Mutating a nanobody against CutA

How can one binder satisfy charged side chains, exposed backbone and water-avoiding surfaces at once? This site on the divalent-cation tolerance protein CutA, from a candidate division WOR-3 bacterium, mixes glutamates and lysines with aromatic and aliphatic residues. Covering the nonpolar parts is favorable, but polar groups buried along the way need partners to replace water.

All structures and binding changes here are a computer model's predictions, not experimental observations.

Target sequence: MEENIILIICTFPDKDSALKVSKFLIQNKLAACVNIFPCESFFYWENKLSEEKEYIAFIKTREKLFEKVKKEIEKIHPYSIPEIISFKISNVNEKYFEWVLRETKEVNI

Starting nanobody: EVQLVESGGGLVQAGGSLRLSCAASGRTDSINSMGWFRQAPGKERTFVARIFVSSGKIYYADSVKGRFTISRDNAKNTVYLQMNSLKPEDTAIYYCAATLPGLHRQNGWYWGQGTQVTVSS

Predicted complex (target, then binder):
């Protein structure tokens, strides 16, 4: 297969910010589907263990759209160090793969 | 914690220019980014421009790219929006916005009270 699809993971401080980004990506055909889950996060920040309730988004789209998705998220994301990471989808059923391609823009020059 | 005060809005004819200013006060030494959003009547607030303090990286909405310029002065806590080639579609309340440092904080954007920009045809 010459075309690849990816899962992008991005976390948000609240549901409304996750929804705003998700709707924008879907409406502009930058993503085919976004799943949003509540999560609990643990990390050190400023030498203190932080415990935060957040929302995580699973964004399914074309590999070639990663940079455009990242740029659009960075425009409005409230965090100074937003999490925007991706995984290549190694295996996918044929109908879902075709659907992702139908629902997303092809990358032009 | 951070207060934002916009100025420079007004009425202008299409094709004209305006310059908006936003002064930040309070805990300004912690500001990560500053920017502008706008809200047209009956619409949701939308992104216009953003500048990151440390890196100087700048983003624009596609609809204003090439016409609007965001900048920060030497004092570091005032941001400007130079708006050129204004169109009636640019009519909106313009909000200054700021973020503080954070990786996984509950804090979102801090907002000013807004300044009205009206572009007549």
């Amino acid at each position: 297969m010459e075309e690849n699809i990816i899962l992008i993971i991005c976390t948000f401080p609240d549901k409304d910010s996750a929804l705003k980004v998700s709707k924008f990506l879907i409406q502009n055909k930058l993503a085919a589907c976004v799943n949003i889950f509540p999560c609990e996060s643990f990390f050190y920040w400023e030498n203190k263990l932080s415990e935060e309730k957040e929302y995580i988004a699973f964004i399914k789209t074309r590999e070639k759209l990663f940079e455009k998705v990242k740029k659009e998220i960075e425009k409005i994301h409230p965090y100074s160090i937003p999490e925007i990471i991706s995984f290549k989808i190694s295996n996918v059923n044929e109908k879902y793969f075709e659907w992702v391609l139908r629902e997303t823009k092809e990358v032009n020059i | 914690e951070v207060q934002l005060v916009e100025s420079g809005g007004g009425l202008v004819q299409a094709g004209g220019s305006l310059r908006l200013s936003c002064a930040a006060s309070g805990r300004t030494d912690s500001i990560n980014s500053m920017g502008w959003f706008r809200q047209a009547p009956g619409k949701e607030r939308t992104f216009v421009a953003r500048i990151f303090v440390s890196s100087g990286k700048i983003y624009y909405a596609d609809s204003v790219k090439g016409r609007f310029t965001i900048s920060r002065d030497n004092a570091k806590n005032t941001v400007y929006l130079q708006m050129n080639s204004l169109k009636p579609e640019d009519t909106a309340i313009y909000y200054c916005a700021a973020t503080l440092p954070g990786l996984h904080r509950q804090n979102g954007w801090y907002w000013g009270q807004g300044t009205q920009v009206t572009v007549s045809s």

Numbering runs sequentially along each chain, not by an antibody scheme. Mutated residues always belong to the binder, whose binding loops are CDR1, CDR2 and CDR3. Each mutant is made from, and compared with, the best design so far.

1. What do R50H, P101E and R105Y do together? Arg50 in CDR2 hydrogen-bonds to the backbone of target Glu74 and His77. In CDR3, Pro101 grazes target Trp45 and Ser80, and the Arg105 backbone hydrogen-bonds to target Tyr79. Prediction: Predicted affinity falls sharply, and no reliable binding arrangement emerges. Histidine may be too short to replace Arg50, though any of the mutations could be responsible.

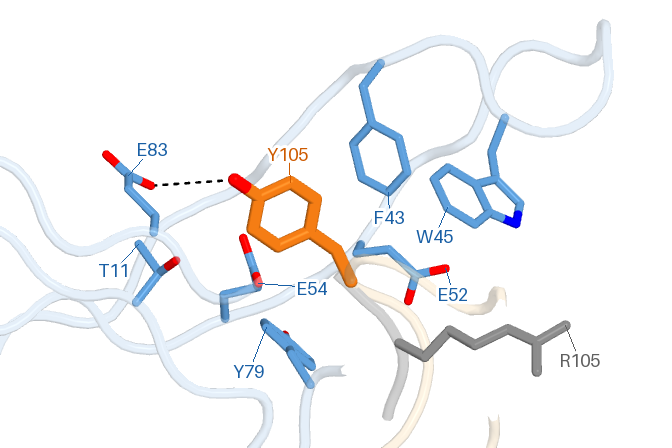
R105Y near target Glu52, Glu54 and Tyr79, with the old side chain gray, the new one orange and target residues blue. These views use one predicted model apiece and draw its polar contacts as dashes; the text follows the consensus of the predictions, so the two can differ.

2. How do P101G, G102A and N107D fare in CDR3? The Gly102 backbone hydrogen-bonds to target Ser80, Pro101 brushes target Trp45 and Ser80, and Asn107 skims target Pro13 and Pro78. Prediction: They are predicted to destabilize the complex greatly, leaving its geometry uncertain. Exchanging proline and glycine residues alters backbone flexibility, which may disturb the loop's shape.

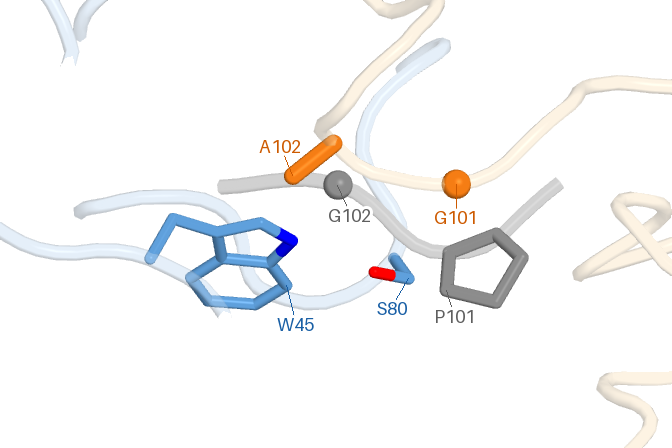
G102A and P101G beside target Trp45 and Ser80.

3. What follows from Y59F, L103R and W109Y? Tyr59 in CDR2 hydrogen-bonds to target Glu74. In CDR3, Leu103 rests against target Phe43, Trp45 and Ile81, while Trp109 covers target Ile76 and hydrogen-bonds to its backbone. Prediction: The mutant is far inferior by the score and cannot be placed reliably. Plausible causes include removing the Tyr59 hydroxyl and bringing a charge to a nonpolar patch.

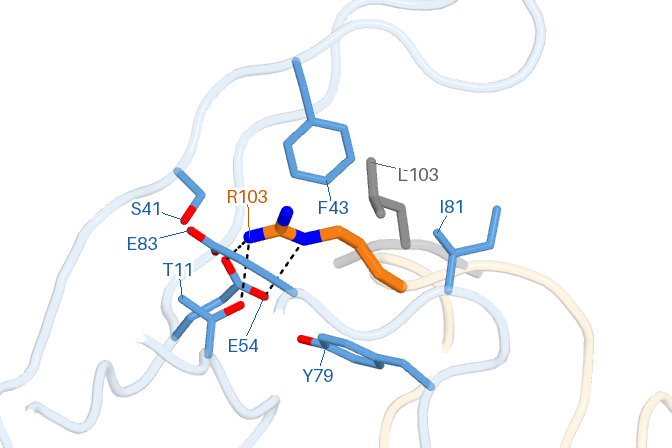
L103R with target Phe43, Tyr79 and Ile81.

4. How does binding respond to T99V, H104R and R105T in CDR3? Thr99 touches target Pro78, His104 contacts target Phe43 and Glu52 and hydrogen-bonds to Glu54, and the Arg105 backbone bonds to target Tyr79. Prediction: Predicted affinity rises, making this the best design so far. Val99 contacts target Pro78 and Ser80, and Thr105 hydrogen-bonds to target Glu52. Arg104 lies against target Phe43 and Tyr79, hydrogen-bonds to Thr11 and forms salt bridges with Glu54 and Glu83. Gly102 loses its bonds to target Ser80, and Leu103 leaves target Ile81. A long cation among acidic residues may outweigh these losses, but no mutation is tested alone.

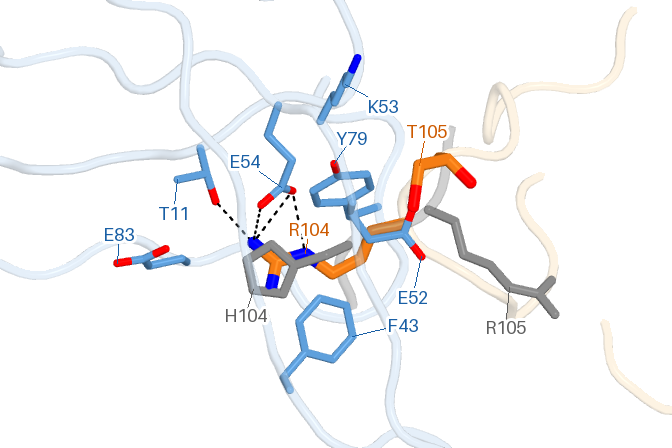
H104R and R105T among target Thr11, Phe43, Glu52, Glu54 and Glu83.

5. What happens with V99M and N107H? Val99 sits against target Pro78 and Ser80, whereas Asn107 only grazes target Asp14. Prediction: The pair is predicted to weaken binding severely, with no dependable model of the complex. Methionine may be too long for the space valine fills.

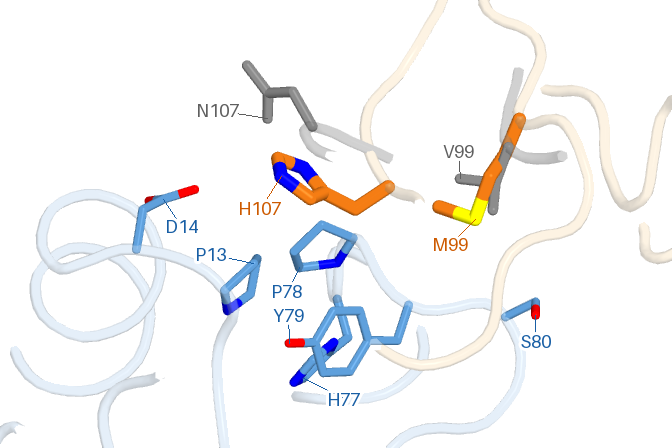
V99M and N107H with target Asp14, Pro78 and Ser80.

6. What about V99I and T105I? Val99 meets target Pro78 and Ser80, and Thr105 hydrogen-bonds to target Glu52. Prediction: Predicted affinity falls steeply. Ile99 keeps valine's contacts, but Ile105 loses the hydrogen bond and only brushes the target. Binder Lys65 also approaches the like-charged target Lys75. These changes may outweigh a regained bond from Gly102 to target Ser80.

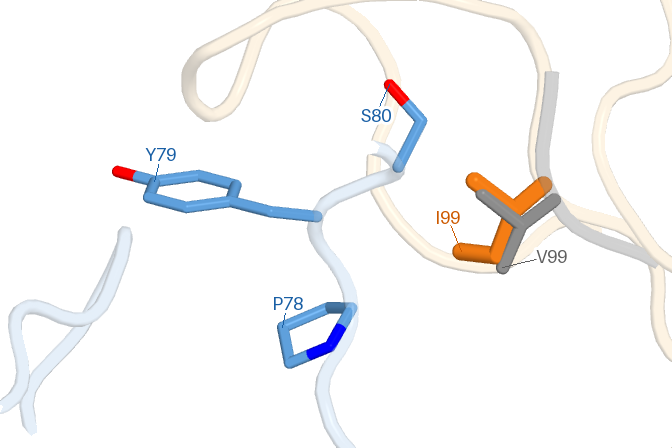
V99I beside target Pro78, Tyr79 and Ser80.

7. What do D29S and N32D do in CDR1? Asp29 has no lasting target contact, and Asn32 touches target Ser80. Prediction: They are predicted to strengthen binding, and both join the best design so far. Ser29 makes no lasting contact either, and Asp32 still touches target Ser80, so these contacts do not explain the gain.

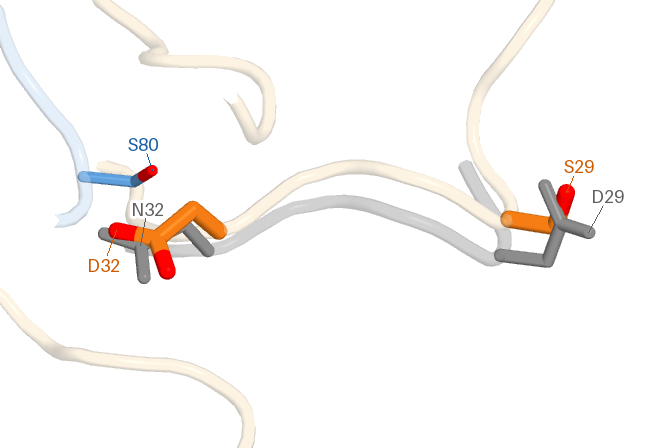
N32D and D29S with target Ser80.

8. How do R50E and R104I affect the complex? Arg50 bonds to the backbone of target Glu74 and His77, while Arg104, in the current model, steadily contacts only target Phe43. Prediction: They are predicted to destabilize it greatly, and no trustworthy placement results. Glutamate cannot donate hydrogen bonds to backbone carbonyls as arginine does, a likely cost alongside the lost charge at 104.

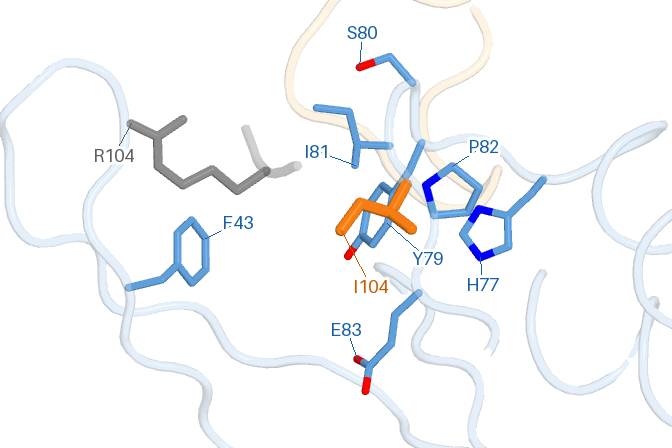
R104I overlaid on the earlier design's pose, near target Phe43, Tyr79 and Glu83.

9. What is the effect of V99N and T105K? Val99 contacts target Pro78 and Ser80, and Thr105 rests on target Glu52. Prediction: This mutant is far inferior by the score. Asn99 hydrogen-bonds to the backbone of target Pro78, but Lys105 merely skims target Pro13, and Trp109 loses its bond to target Ile76 and its contact with Pro78. The new polar bond apparently cannot repay these losses.

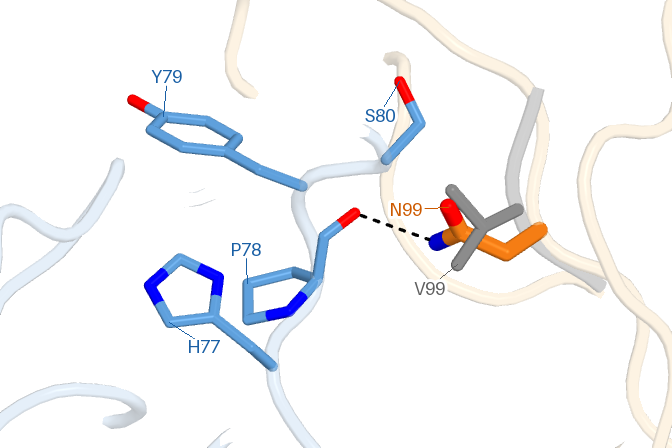
V99N beside target His77, Pro78 and Ser80.

10. Where do G102D and W109F lead? The Gly102 backbone currently bonds to target Ser80, while Trp109 covers target Ile76 and Pro78 and bonds to the Ile76 backbone. Prediction: They are predicted to impair binding. Phe109 lies against target Ile76, His77 and Pro78 but lacks tryptophan's NH donor, and Asp102 only grazes target Trp45 and Ser80. The missing backbone bonds probably matter.

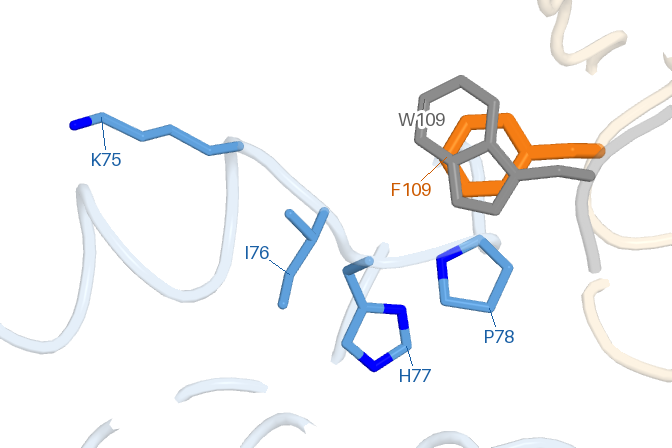
W109F with target Ile76, His77 and Pro78.

11. How do T105N and G108N compare? In CDR3, Thr105 contacts target Glu52 and Gly108 lightly touches target Pro78. Prediction: Predicted affinity falls markedly. New hydrogen bonds link Asn105, Gly102 and Arg104 to target Glu52, Trp45 and Thr11, respectively. However, Val99 loses its packing and Trp109 its bond to target Ile76, suggesting that the loop shifts away from more valuable contacts.

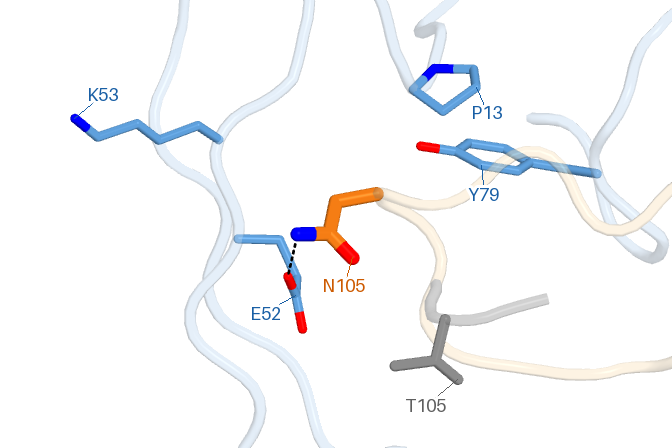
T105N near target Pro13, Glu52 and Tyr79, with the old binder overlaid on the new pose.

12. What comes of R50K and L103F? Arg50 bonds to the backbone of target Glu74 and His77, and Leu103 currently meets target Phe43, Trp45 and Ile81. Prediction: The pair is predicted to weaken binding greatly, leaving no convincing arrangement. Lysine keeps the charge but lacks arginine's forked array of donors, and phenylalanine may crowd the aromatic patch.

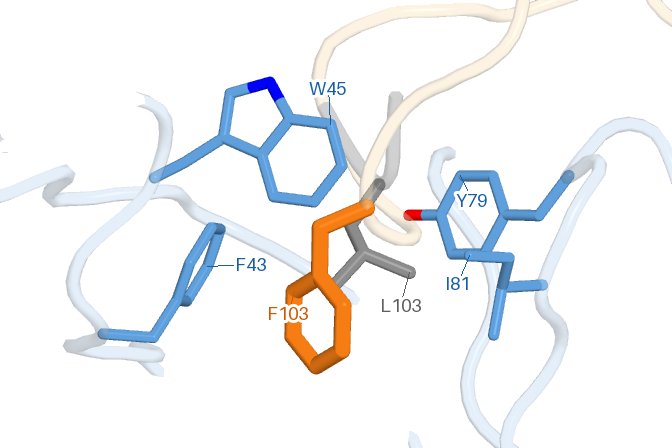
L103F among target Phe43, Trp45, Tyr79 and Ile81.

13. What do D32L and W109Y change? Asp32 touches target Ser80, and Trp109 contacts target Pro78 and Ile76, bonding to the latter's backbone. Prediction: Predicted affinity falls a long way, and the binder's position is unresolved. Tyrosine may misplace its donor, or leucine may suit the polar serine poorly.

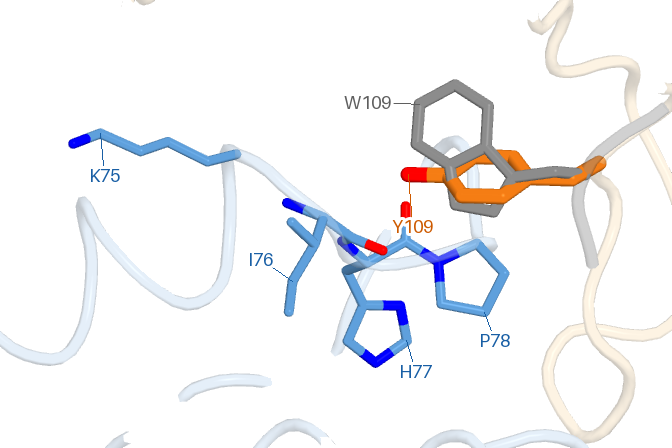
W109Y superimposed on the earlier design's pose, beside target Ile76 and Pro78.

14. How do Y59H and R104G fare? Tyr59 lies along target Lys71, Glu74 and Lys75 and hydrogen-bonds to Glu74, while Arg104 contacts target Phe43. Prediction: They are predicted to impair binding severely. His59 retains packing with target Glu74 and Lys75 but loses the hydrogen bond, and Gly104 makes only glancing contacts. Both replacements probably lack the necessary reach.

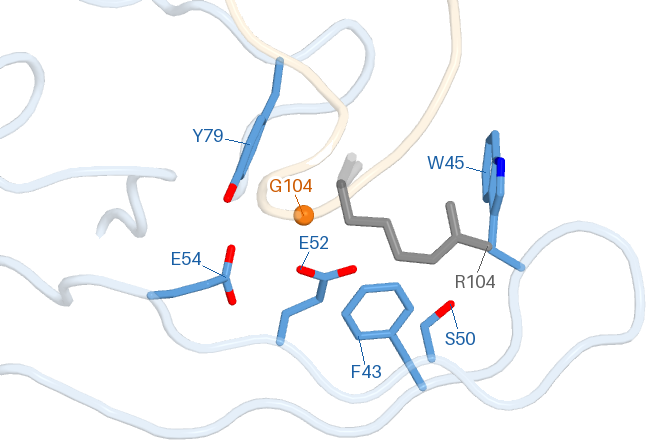
R104G with target Phe43, Glu52, Glu54 and Tyr79.

15. What results from V99H, L103Y and T105H? Val99 touches target Pro78 and Ser80, Leu103 target Phe43, Trp45 and Ile81, and Thr105 target Glu52. Prediction: The mutant is much inferior by the score, with no credible bound structure. The added rings may be too bulky for this face of CDR3.

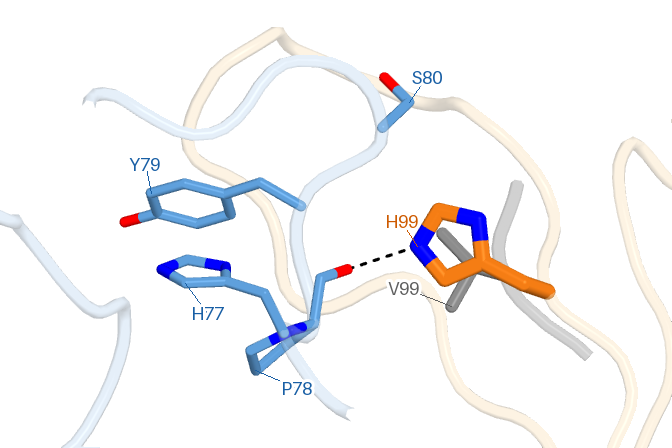
V99H near target Pro78, Tyr79 and Ser80.

16. What happens with D32N and Y59Q? Asp32 contacts target Ser80, and Tyr59 spans target Lys71, Glu74 and Lys75, bonding to Glu74. Prediction: They are predicted to destabilize the complex strongly, and its geometry is uncertain. Earlier designs accommodate Asn32, so suspicion falls more on losing tyrosine's ring and hydroxyl, though both mutations may contribute.

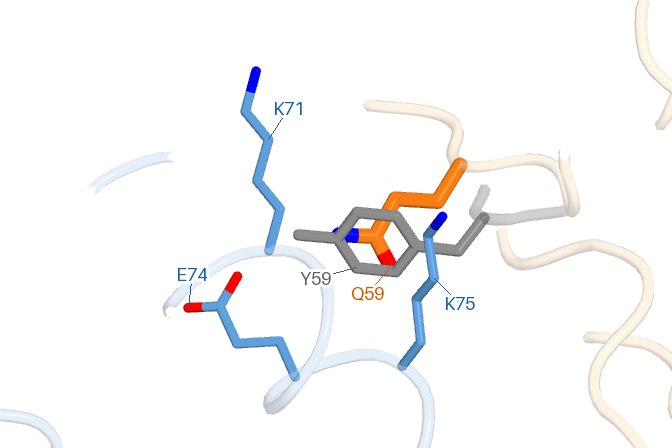
Y59Q beside target Lys71, Glu74 and Lys75.

17. How does R50K behave alongside R104F? Arg50 bonds to the backbone of target Glu74 and His77, and Arg104 leans on target Phe43. Prediction: Predicted affinity falls heavily, without a reliable placement. Lys50, shared with mutant 12, is a suspect, but phenylalanine also removes a positive charge near target glutamates.

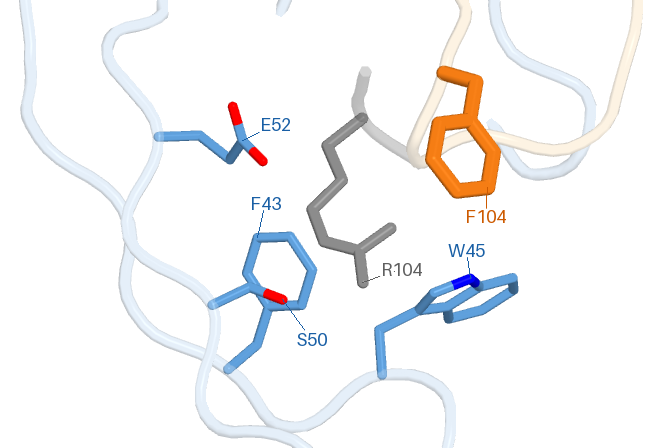
R104F overlaid on the earlier design's pose, with target Phe43, Trp45 and Glu52.

18. What do P101L and L103P do? Pro101 skims target Ser80, and Leu103 rests against target Phe43, Trp45 and Ile81. Prediction: They are predicted to improve binding, and both are kept. Leu101 still only skims target Ser80, while Pro103 holds target Phe43 and Trp45 but gives up Ile81. The contacts do not explain the gain; moving the proline may favor the loop's bound shape.

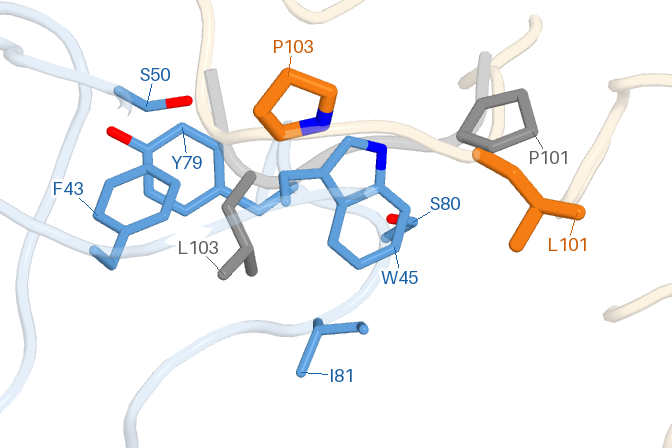
L103P and P101L with target Phe43, Trp45, Ser80 and Ile81.

Mutant 18 is the best design overall, far superior to the start by the score and with a confidently modelled interface. It carries D29S, N32D, T99V, P101L, L103P, H104R and R105T.

Final sequence: EVQLVESGGGLVQAGGSLRLSCAASGRTSSIDSMGWFRQAPGKERTFVARIFVSSGKIYYADSVKGRFTISRDNAKNTVYLQMNSLKPEDTAIYYCAAVLLGPRTQNGWYWGQGTQVTVSS

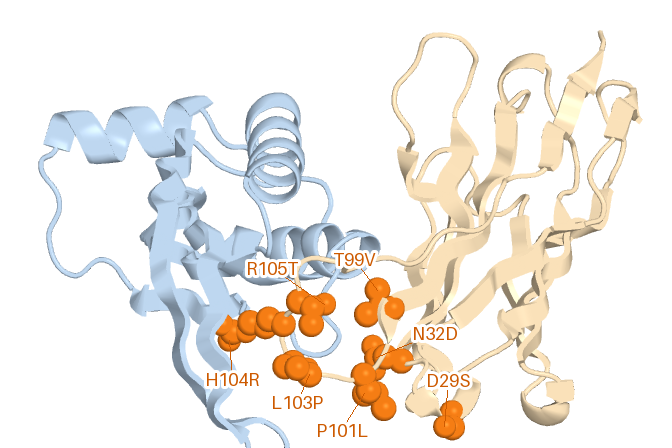
The whole final complex, with the target pale blue, the binder pale orange and side chains that differ from the start as orange spheres.

What does this target want? The predictions favor hydrogen bonds to its exposed backbone: from binder Arg50 to target Glu74 and His77, and from binder Trp109 to target Ile76. Aromatic side chains cover the helix there, with binder Tyr59 also bonding to target Glu74, and framework Phe37 and Phe47, never mutated here, resting on target Ile76.

In CDR3, the predictions favor compact nonpolar residues, with Val99 on target Pro78 and Pro103, accompanied by Leu101, on target Phe43 and Trp45. They also favor glycine at 102 beside target Ser80, a long cation at 104 reaching target Glu54 and Glu83, and a small polar threonine at 105. In CDR1, Ser29 and Asp32 are favored as a pair.

The predictions argue against replacing binder Arg50, Tyr59 or Trp109, even conservatively, against larger side chains at 99 or 103, and against removing the charge at 104. Because every mutant combines mutations, these preferences for individual positions remain inferences.